The target was a septal ring lytic transglycosylase RlpA family protein from Methylocella sp., possibly just one domain of it: MMSPASVVYADALAGITDEFAVTASYYSSGKVTANGEAFDPDGFTAASRTMPFGTRLALRNPATGRTVVVRVNDRGPFIKGRDLDLARGAAEALGMIEAGVVSLKVARADAPAGRKLAAK

The starting binder was a nanobody (VHH) of 122 residues: QVQLVETGGGLVQAGGSLRLSCAASGNTISNYNVGWYRQAPGKQRELVAAILRGGSTFYADSVQGRFTISRDNAKNAVYLQMNSLTPEDTAVYFCNAFLGSGDDGPGGREYWGQGTQVTVSS

This is the structural model for those sequences.
């Protein structure tokens, strides 16, 4: 059964002209994210060093053809060469668990025209 | 919970140096990961440097080798030493303290200072 995030991912990419690549890993442990939420390892969330909390990203794994939408609610990773850490649920939906670290194609799924990204 | 105040900004000629300070009150700065961010007019905020609770540091490529982040727990402060400044470093610099999902700690997970202006003239 597809998760709700998986159901919307194709539409989230349809209006976007540019994708960029990120190197992503995943994590499944932790208690409270940097934005104050209880961490859900089975959720569809991500950690980013720079993106505002609440930013939604459409992620596509070229190796599996799968896409999901995640919401930034945490900070990190602070490792050169790693751009994004996903909650395990998003990584599982993308089919990246065995690979561990993958290159993903990314687009901003929910940034309205002209709106600055807000910190949360 | 914690309040952050940045100081040390100002006007400096290209090639010069500044030291920014992020002083914490209301809690101990060593309980948090701390980052320095900057935002120039009309641009997105970007991470400049971070020092994690365990002492590990991270730097943006644009400042690597010129900027140094450090923590002084006795003064309850984090510093950003900025050397070899260029006009492209002109921005408001913000201190950020946070605890992420892998950190233990009290409630309240991310705090921002009000910012300090750095202006580098050519």
């Amino acid at each position: 059964m597809m998760s709700p995030a998986s159901v919307v991912y194709a539409d989230a990419l349809a209006g976007i002209t540019d994708e960029f690549a990120v190197t992503a890993s995943y994590y499944s442990s932790g208690k409270v994210t940097a934005n104050g939420e209880a961490f859900d390892p089975d959720g569809f969330t991500a950690a980013s060093r720079t993106m505002p909390f609440g930013t939604r990203l459409a992620l596509r794994n070229p190796a599996t053809g799968r896409t999901v939408v995640v919401r930034v609610n945490d900070r990190g990773p602070f490792i050169k060469g790693r751009d994004l850490d996903l909650a395990r649920g998003a990584a599982e939906a993308l089919g990246m668990i065995e690979a561990g670290v993958v290159s993903l194609k990314v687009a901003r799924a929910d940034a309205p025209a002209g709106r600055k990204l807000a910190a949360k | 919970q914690v309040q952050l105040v940045e100081t040390g900004g100002g006007l400096v000629q290209a090639g010069g140096s500044l030291r920014l300070s992020c002083a914490a009150s209301g809690n101990t700065i060593s309980n948090y990961n701390v980052g320095w961010y900057r935002q120039a007019p009309g641009k997105q905020r970007e991470l400049v440097a971070a020092i994690l609770r365990g002492g590990s540091t991270f730097y943006a490529d644009s400042v690597q080798g010129r900027f140094t982040i450090s923590r002084d727990n006795a003064k309850n402060a984090v510093y950003l030493q900025m050397n070899s400044l260029t006009p492209e470093d002109t921005a408001v610099y913000f201190c950020n303290a946070f605890l992420g999902s892998g950190d233990d700690g009290p409630g309240g997970r991310e705090y921002w200072g009000q910012g300090t202006q750095v202006t580098v003239s050519s």

Residues are numbered sequentially along each chain, not by an antibody scheme. The site on the target was made almost entirely of loops, including the stretches S29 to G36, R49 to F53 and D74 to K80. The nanobody met it with CDR2, CDR3 and part of its framework, placing nonpolar side chains around the target's F78 and acidic ones beside the target's R75 and K80. Every structure and outcome here is a computed prediction, with no laboratory measurement behind it.

The first design combined L99→I and G105→Q in CDR3. L99 had only grazed the target's T33 and A34, and G105 had no lasting contact. The pair ranked higher than the start and became the best design so far. I99 grazed the same residues, while Q105 brushed the target's V32. Elsewhere, the binder's Q64 gained a hydrogen bond to the target's K80, and its S101 and R109 lost some contacts with the target's K31 and V32. These mixed changes did not clearly explain the gain.

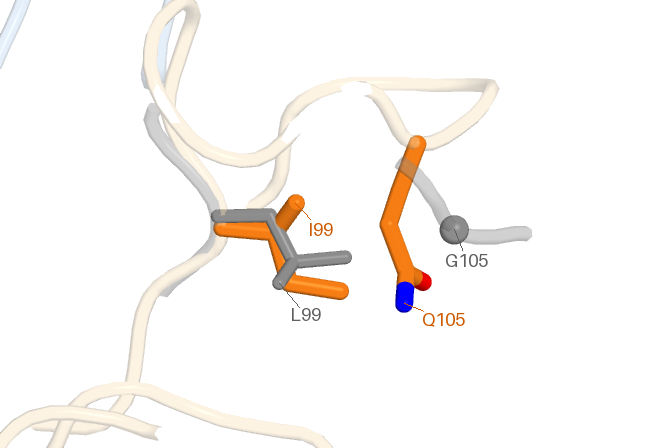
L99→I and G105→Q, with no target residue near enough to draw; close-ups show old side chains in gray, new ones in orange and target residues in blue. Here and below, any dashes link polar atoms that lie close in one sampled model; only those that persist from model to model count as bonds in the text.

Next came Y59→W in CDR2 and S101→G in CDR3. The backbone of Y59 had hydrogen-bonded to the target's K80. S101 had rested against the target's G30, T33 and F39, bonded backbone to backbone with V32, and bonded to D74 through both backbone and side chain. This design scored far below the best so far. G101 kept only the backbone bond to D74, W59 had no lasting contact, and the binder's Q64 lost its bond to K80. Either mutation could have loosened the interface.

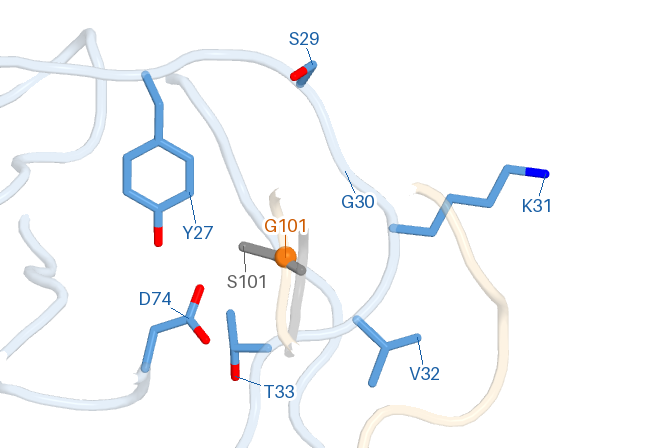
S101→G beside the target's G30, V32, T33 and D74.

G100→L and S101→H changed adjacent CDR3 positions. G100 had lightly touched the target's V32, T33, A34 and D74, next to the hydrogen bonds made by S101. The design was predicted to bind much worse, and no reliable complex emerged. Two larger side chains may have crowded a stretch that ran close to the target.

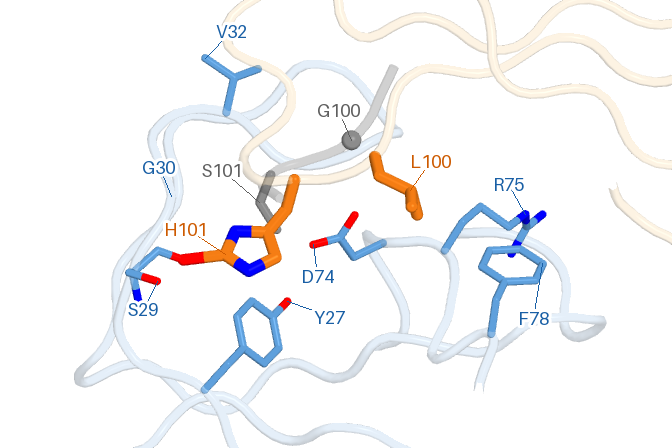
G100→L and S101→H near the target's Y27, V32, D74 and R75.

G107→F replaced a CDR3 glycine that had just brushed the target's V32. It was superior by the score and was carried forward. The phenylalanine also only brushed V32, so contacts did not account for the improvement. Replacing a flexible glycine might have steadied the loop.

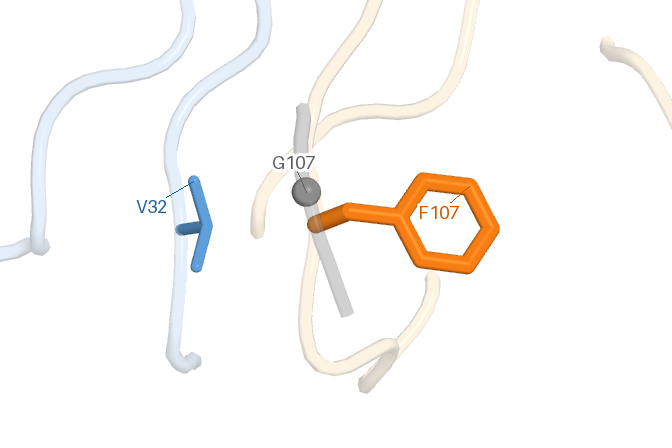
G107→F next to the target's V32.

F98→E was then paired with S101→T. In CDR3, F98 had lain against the target's R75 and F78, while S101 bonded to V32 and D74. The design ranked far lower, with no dependable binding arrangement. Glutamate might seem a good partner for R75, but it gave up an aromatic surface against F78. Threonine kept a hydroxyl while adding a branch that may not have fitted.

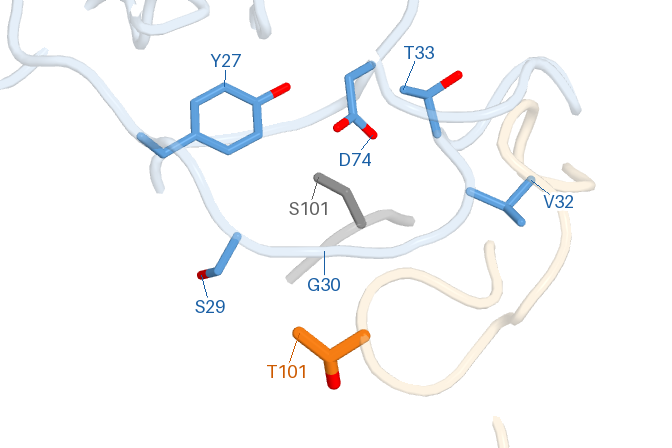
S101→T, laid onto the earlier design's pose, near the target's V32, T33 and D74.

Another design joined F58→Y with S101→D. The CDR2 ring of F58 had pressed against the target's R49, F78, I79 and K80, and the serine still bonded to V32 and D74. The pair scored far below the best design so far and could not be placed on the target with confidence. An aspartate next to the target's acidic D74 would be expected to repel it, though the tyrosine may also have contributed.

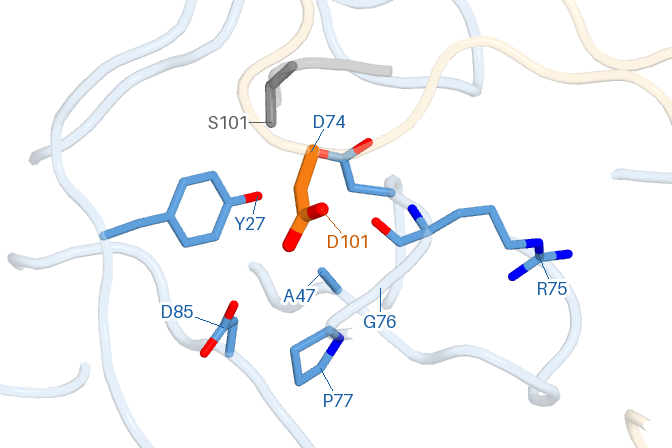
S101→D, overlaid on the earlier design's pose, with the target's Y27, D74 and R75.

F107→Y and E110→D were both conservative CDR3 mutations. F107 had skimmed the target's V32, while E110 had leaned on the target's F53 and formed a salt bridge with R75. Predicted binding was much worse, and the complex was uncertain. Aspartate has the same charge as glutamate but is one carbon shorter, perhaps too short to serve both partners. The tyrosine's share was unknown.

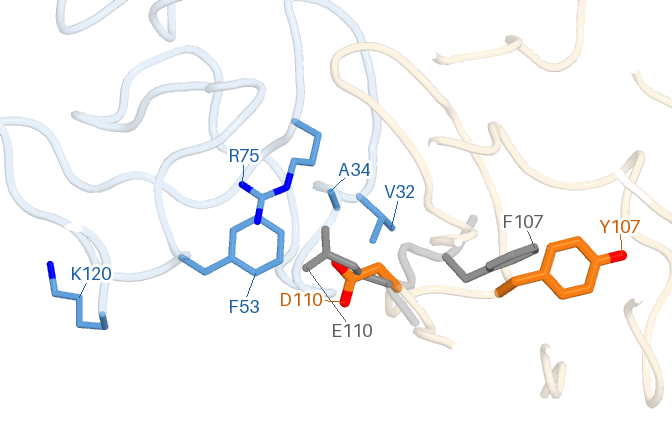
F107→Y and E110→D with the target's V32, F53 and R75.

G54→D in CDR2 and G102→M in CDR3 replaced two glycines that had no consistent contact with the target. The design scored above the best so far and took its place. D54 still made no lasting contact, but M102 settled against the target's F78. A flexible, nonpolar methionine suits an aromatic ring, making this the likelier source of the gain, although neither mutation was tried alone.

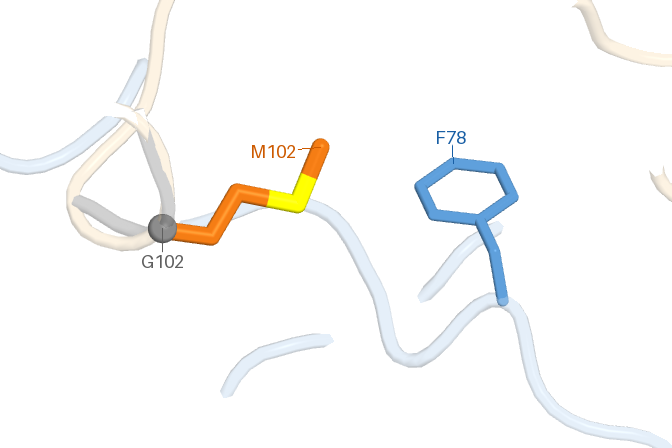
G102→M beside the target's F78.

Q105→Y and E110→Y put two tyrosines into CDR3. Q105 had grazed the target's K31 and V32, and E110 had engaged F53 and R75. The result was far inferior by the score, with no trustworthy model of the complex. Tyrosine could not supply the salt bridge to R75, a plausible cause, though the extra bulk at either position may have mattered too.

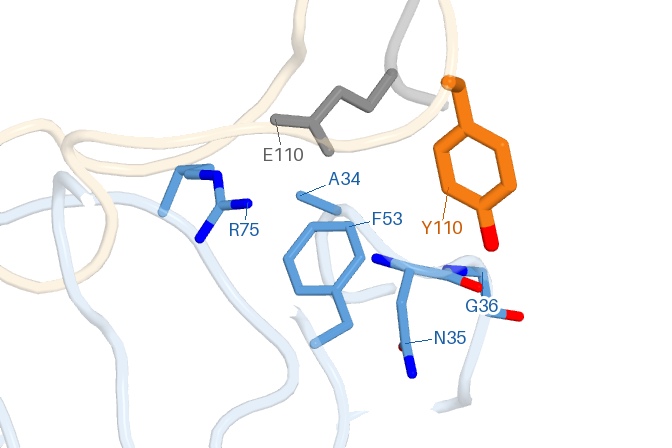
E110→Y, placed on the earlier design's pose, near the target's A34, F53 and R75.

S101→K was made on its own. At this stage the serine touched the target's T33 and bonded to V32 and D74. The design ranked far lower than the best so far. The lysine kept the backbone bonds to V32 and D74, lay against the target's Y27, S29, G30, T33 and F39, and bonded to the backbone of S29. Yet it lost the side-chain bond to D74 and formed no salt bridge in its place. A small, well-placed hydroxyl seemed to be worth more than broader contact.

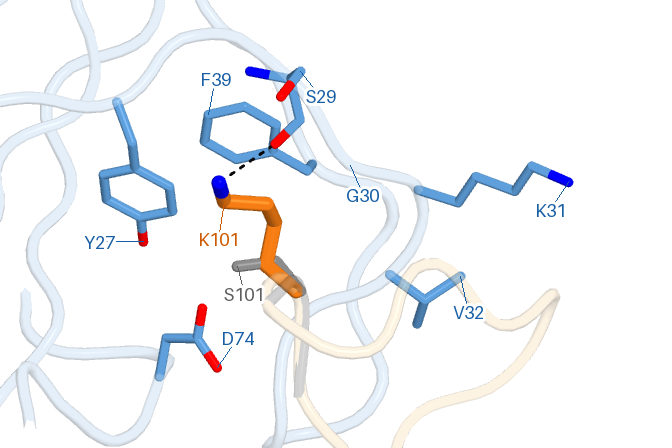
S101→K among the target's Y27, S29, G30, F39 and D74.

G108→T altered a CDR3 glycine that had skimmed the target's V32, T33, A34 and G36. It was predicted to bind far worse, and its position on the target became uncertain. The light contact may have concealed a tight fit: glycine can pass close to another chain and adopt backbone angles that are difficult for a branched residue like threonine.

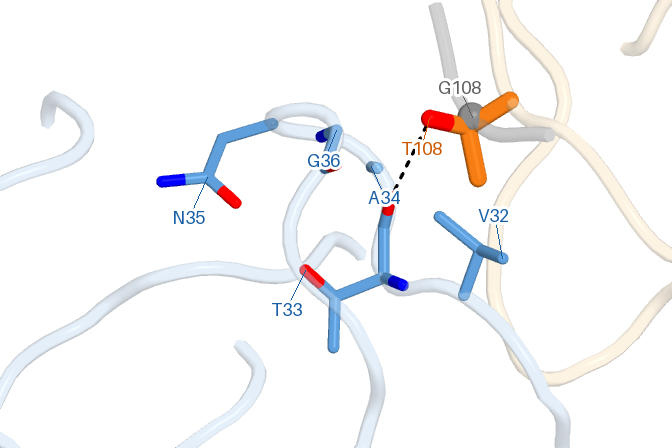
G108→T along the target's loop from V32 to G36.

I99→Q was combined with E110→D. I99 had made only glancing contact with the target's T33 and A34, while E110 held its salt bridge to R75 and its contact with F53. The design scored far below the best so far and yielded no reliable complex. Aspartate at 110 had now fared poorly with different partners, which cast suspicion on its shorter reach without clearing the polar glutamine.

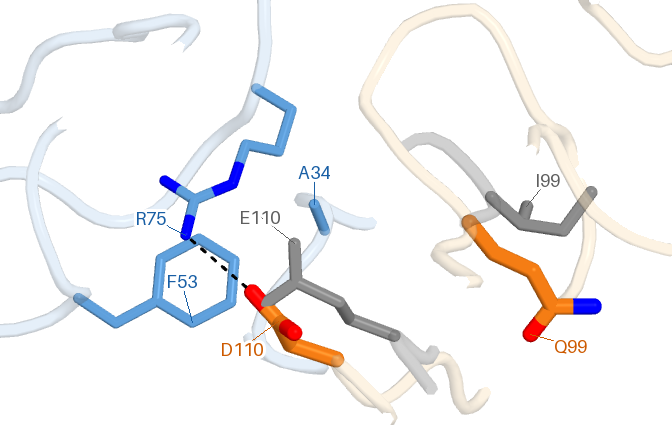
I99→Q and E110→D with the target's A34, F53 and R75.

S101→Y and G108→P came next. The serine had bonded to the target's V32 and D74, and the glycine had run lightly along V32 to G36. Together they ranked much lower, without a credible binding arrangement. A large ring in place of the small hydroxyl and a rigid proline in place of glycine could each have disturbed the fit of CDR3.

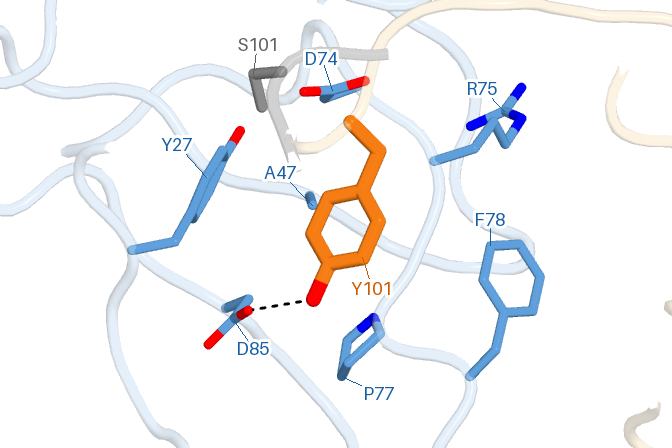
S101→Y near the target's Y27, D74, R75 and F78.

F58→Y and F98→W exchanged two rings for other aromatics. F58 had touched the target's R49, F78, I79 and K80, and F98 had touched R75 and F78. The design was far inferior by the score. Y58 gained a hydrogen bond to R49 and stayed against F78, but lost I79 and K80. W98 kept the same partners, and the binder's Y37 lost contact with the target's T50. The larger rings may have shifted a close fit, and the new bond evidently did not compensate.

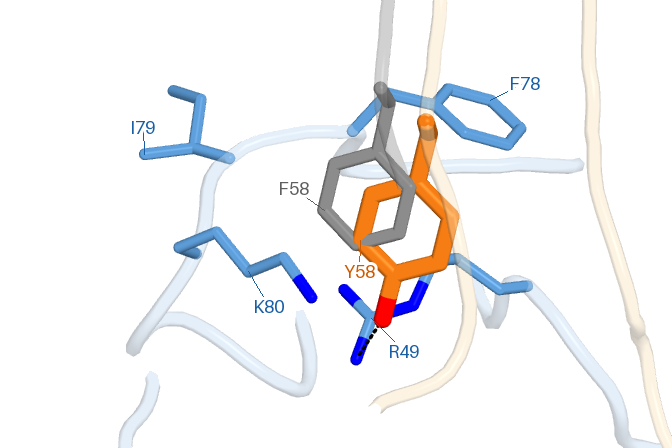
F58→Y beside the target's R49, F78, I79 and K80.

L52→V in CDR2 was tried with E110→M. L52 had rested on the target's F78, and E110 had paired with R75 while touching F53. This design was predicted to bind much worse, with no convincing placement. Methionine offered a nonpolar surface for F53 but no charge for R75, and the shorter valine may have covered less of F78.

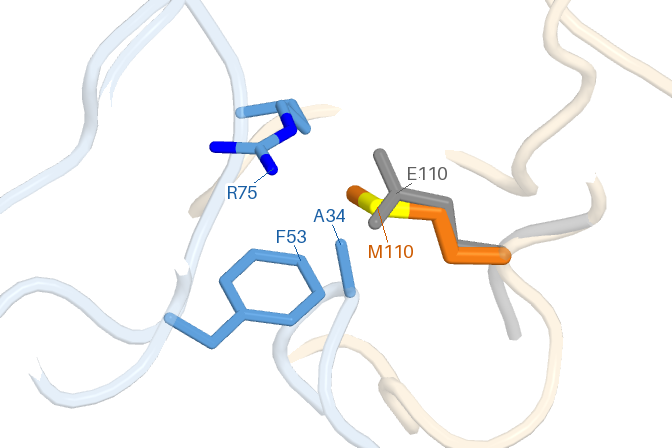
E110→M, set onto the earlier design's pose, with the target's A34, F53 and R75.

G108→D was another single mutation, at the glycine that brushed the target's V32, T33, A34 and G36. It scored far below the best design so far and left the complex unresolved. Since threonine had done the same, the problem was probably the loss of glycine's small size or backbone freedom more than the new charge.

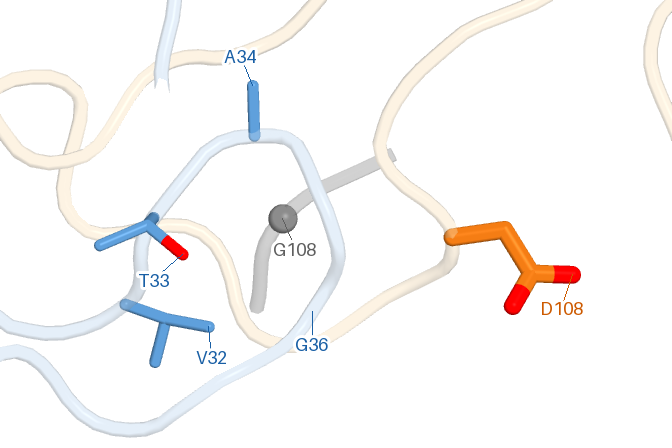
G108→D, superimposed on the earlier design's pose, by the target's V32, T33, A34 and G36.

L52→E put an acid in place of the leucine resting on the target's F78. The design ranked lower, though the drop was milder than the other losses. E52 still touched F78, and the binder's D104 gained a salt bridge to the target's K31. A charged group was probably a poorer neighbor for the nonpolar ring, even with the contact preserved.

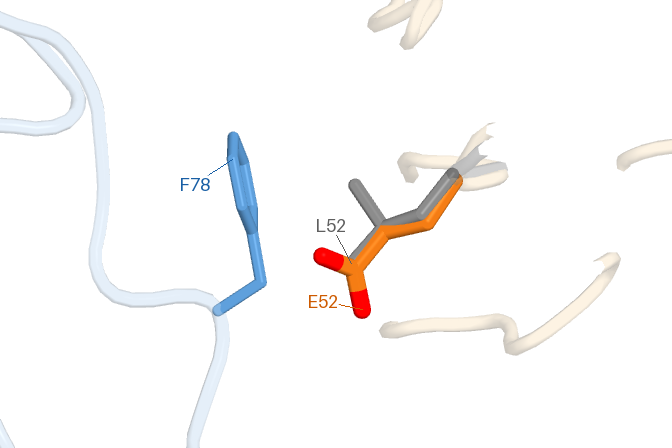
L52→E next to the target's F78.

S101→D was also tried with R109→W. The serine had bonded to the target's V32 and D74, and R109, also in CDR3, had bonded backbone to backbone with the target's A34. The design scored far below the best so far, and no dependable complex was found. Repulsion from D74 was again plausible, and the bulky tryptophan may have disrupted the backbone pairing.

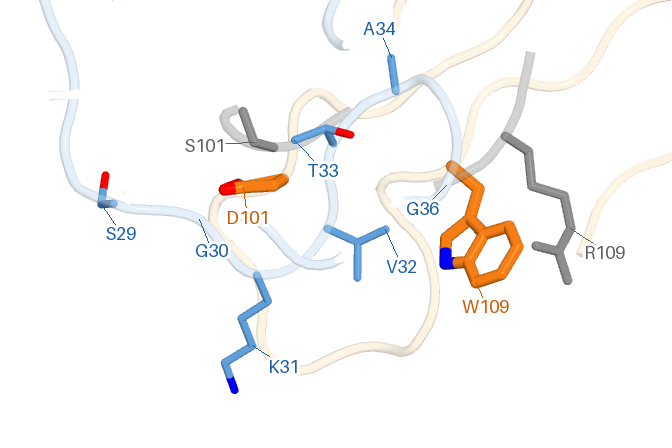
S101→D and R109→W near the target's loop from S29 to G36.

The best design overall carried G54→D, L99→I, G102→M, G105→Q and G107→F. It ranked far higher than the start, and its interface was predicted with confidence.

Its sequence: QVQLVETGGGLVQAGGSLRLSCAASGNTISNYNVGWYRQAPGKQRELVAAILRDGSTFYADSVQGRFTISRDNAKNAVYLQMNSLTPEDTAVYFCNAFIGSMDDQPFGREYWGQGTQVTVSS

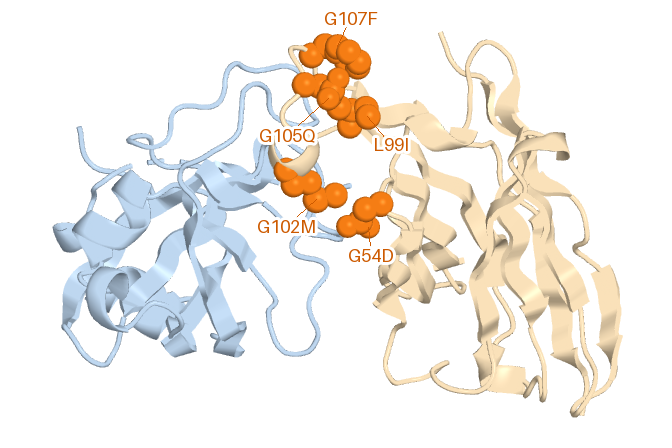
The final complex, with the target in pale blue, the binder in pale orange and side chains that differ from the start as orange spheres.

The predictions favored a binder that surrounds the target's F78 with nonpolar side chains, here L47, A50, L52, F58, F98 and M102. They disfavored an acid at binder position 52, and larger rings at 58 and 98 together. On the polar side, the binder's Y37 and R45 bonded to the backbone of the target's R49 and T50, while its Y59, D61 and Q64 held the target's K80. Of these, only Y59 was ever mutated.

In CDR3, the predictions favored serine at 101, small and able to bond to the target's D74, and glycine at 108, where the binder passes the target's V32 to G36. They also favored glutamate at 110, with the charge and length to meet the target's R75 and F53, although it was only ever changed alongside another position. Side chains at 108 and bulk or charge at 101 looked best avoided. The predicted gains came from positions that had touched the target lightly or not at all, with the main anchors left in place, but G108 showed that light contact alone did not make a position free to change.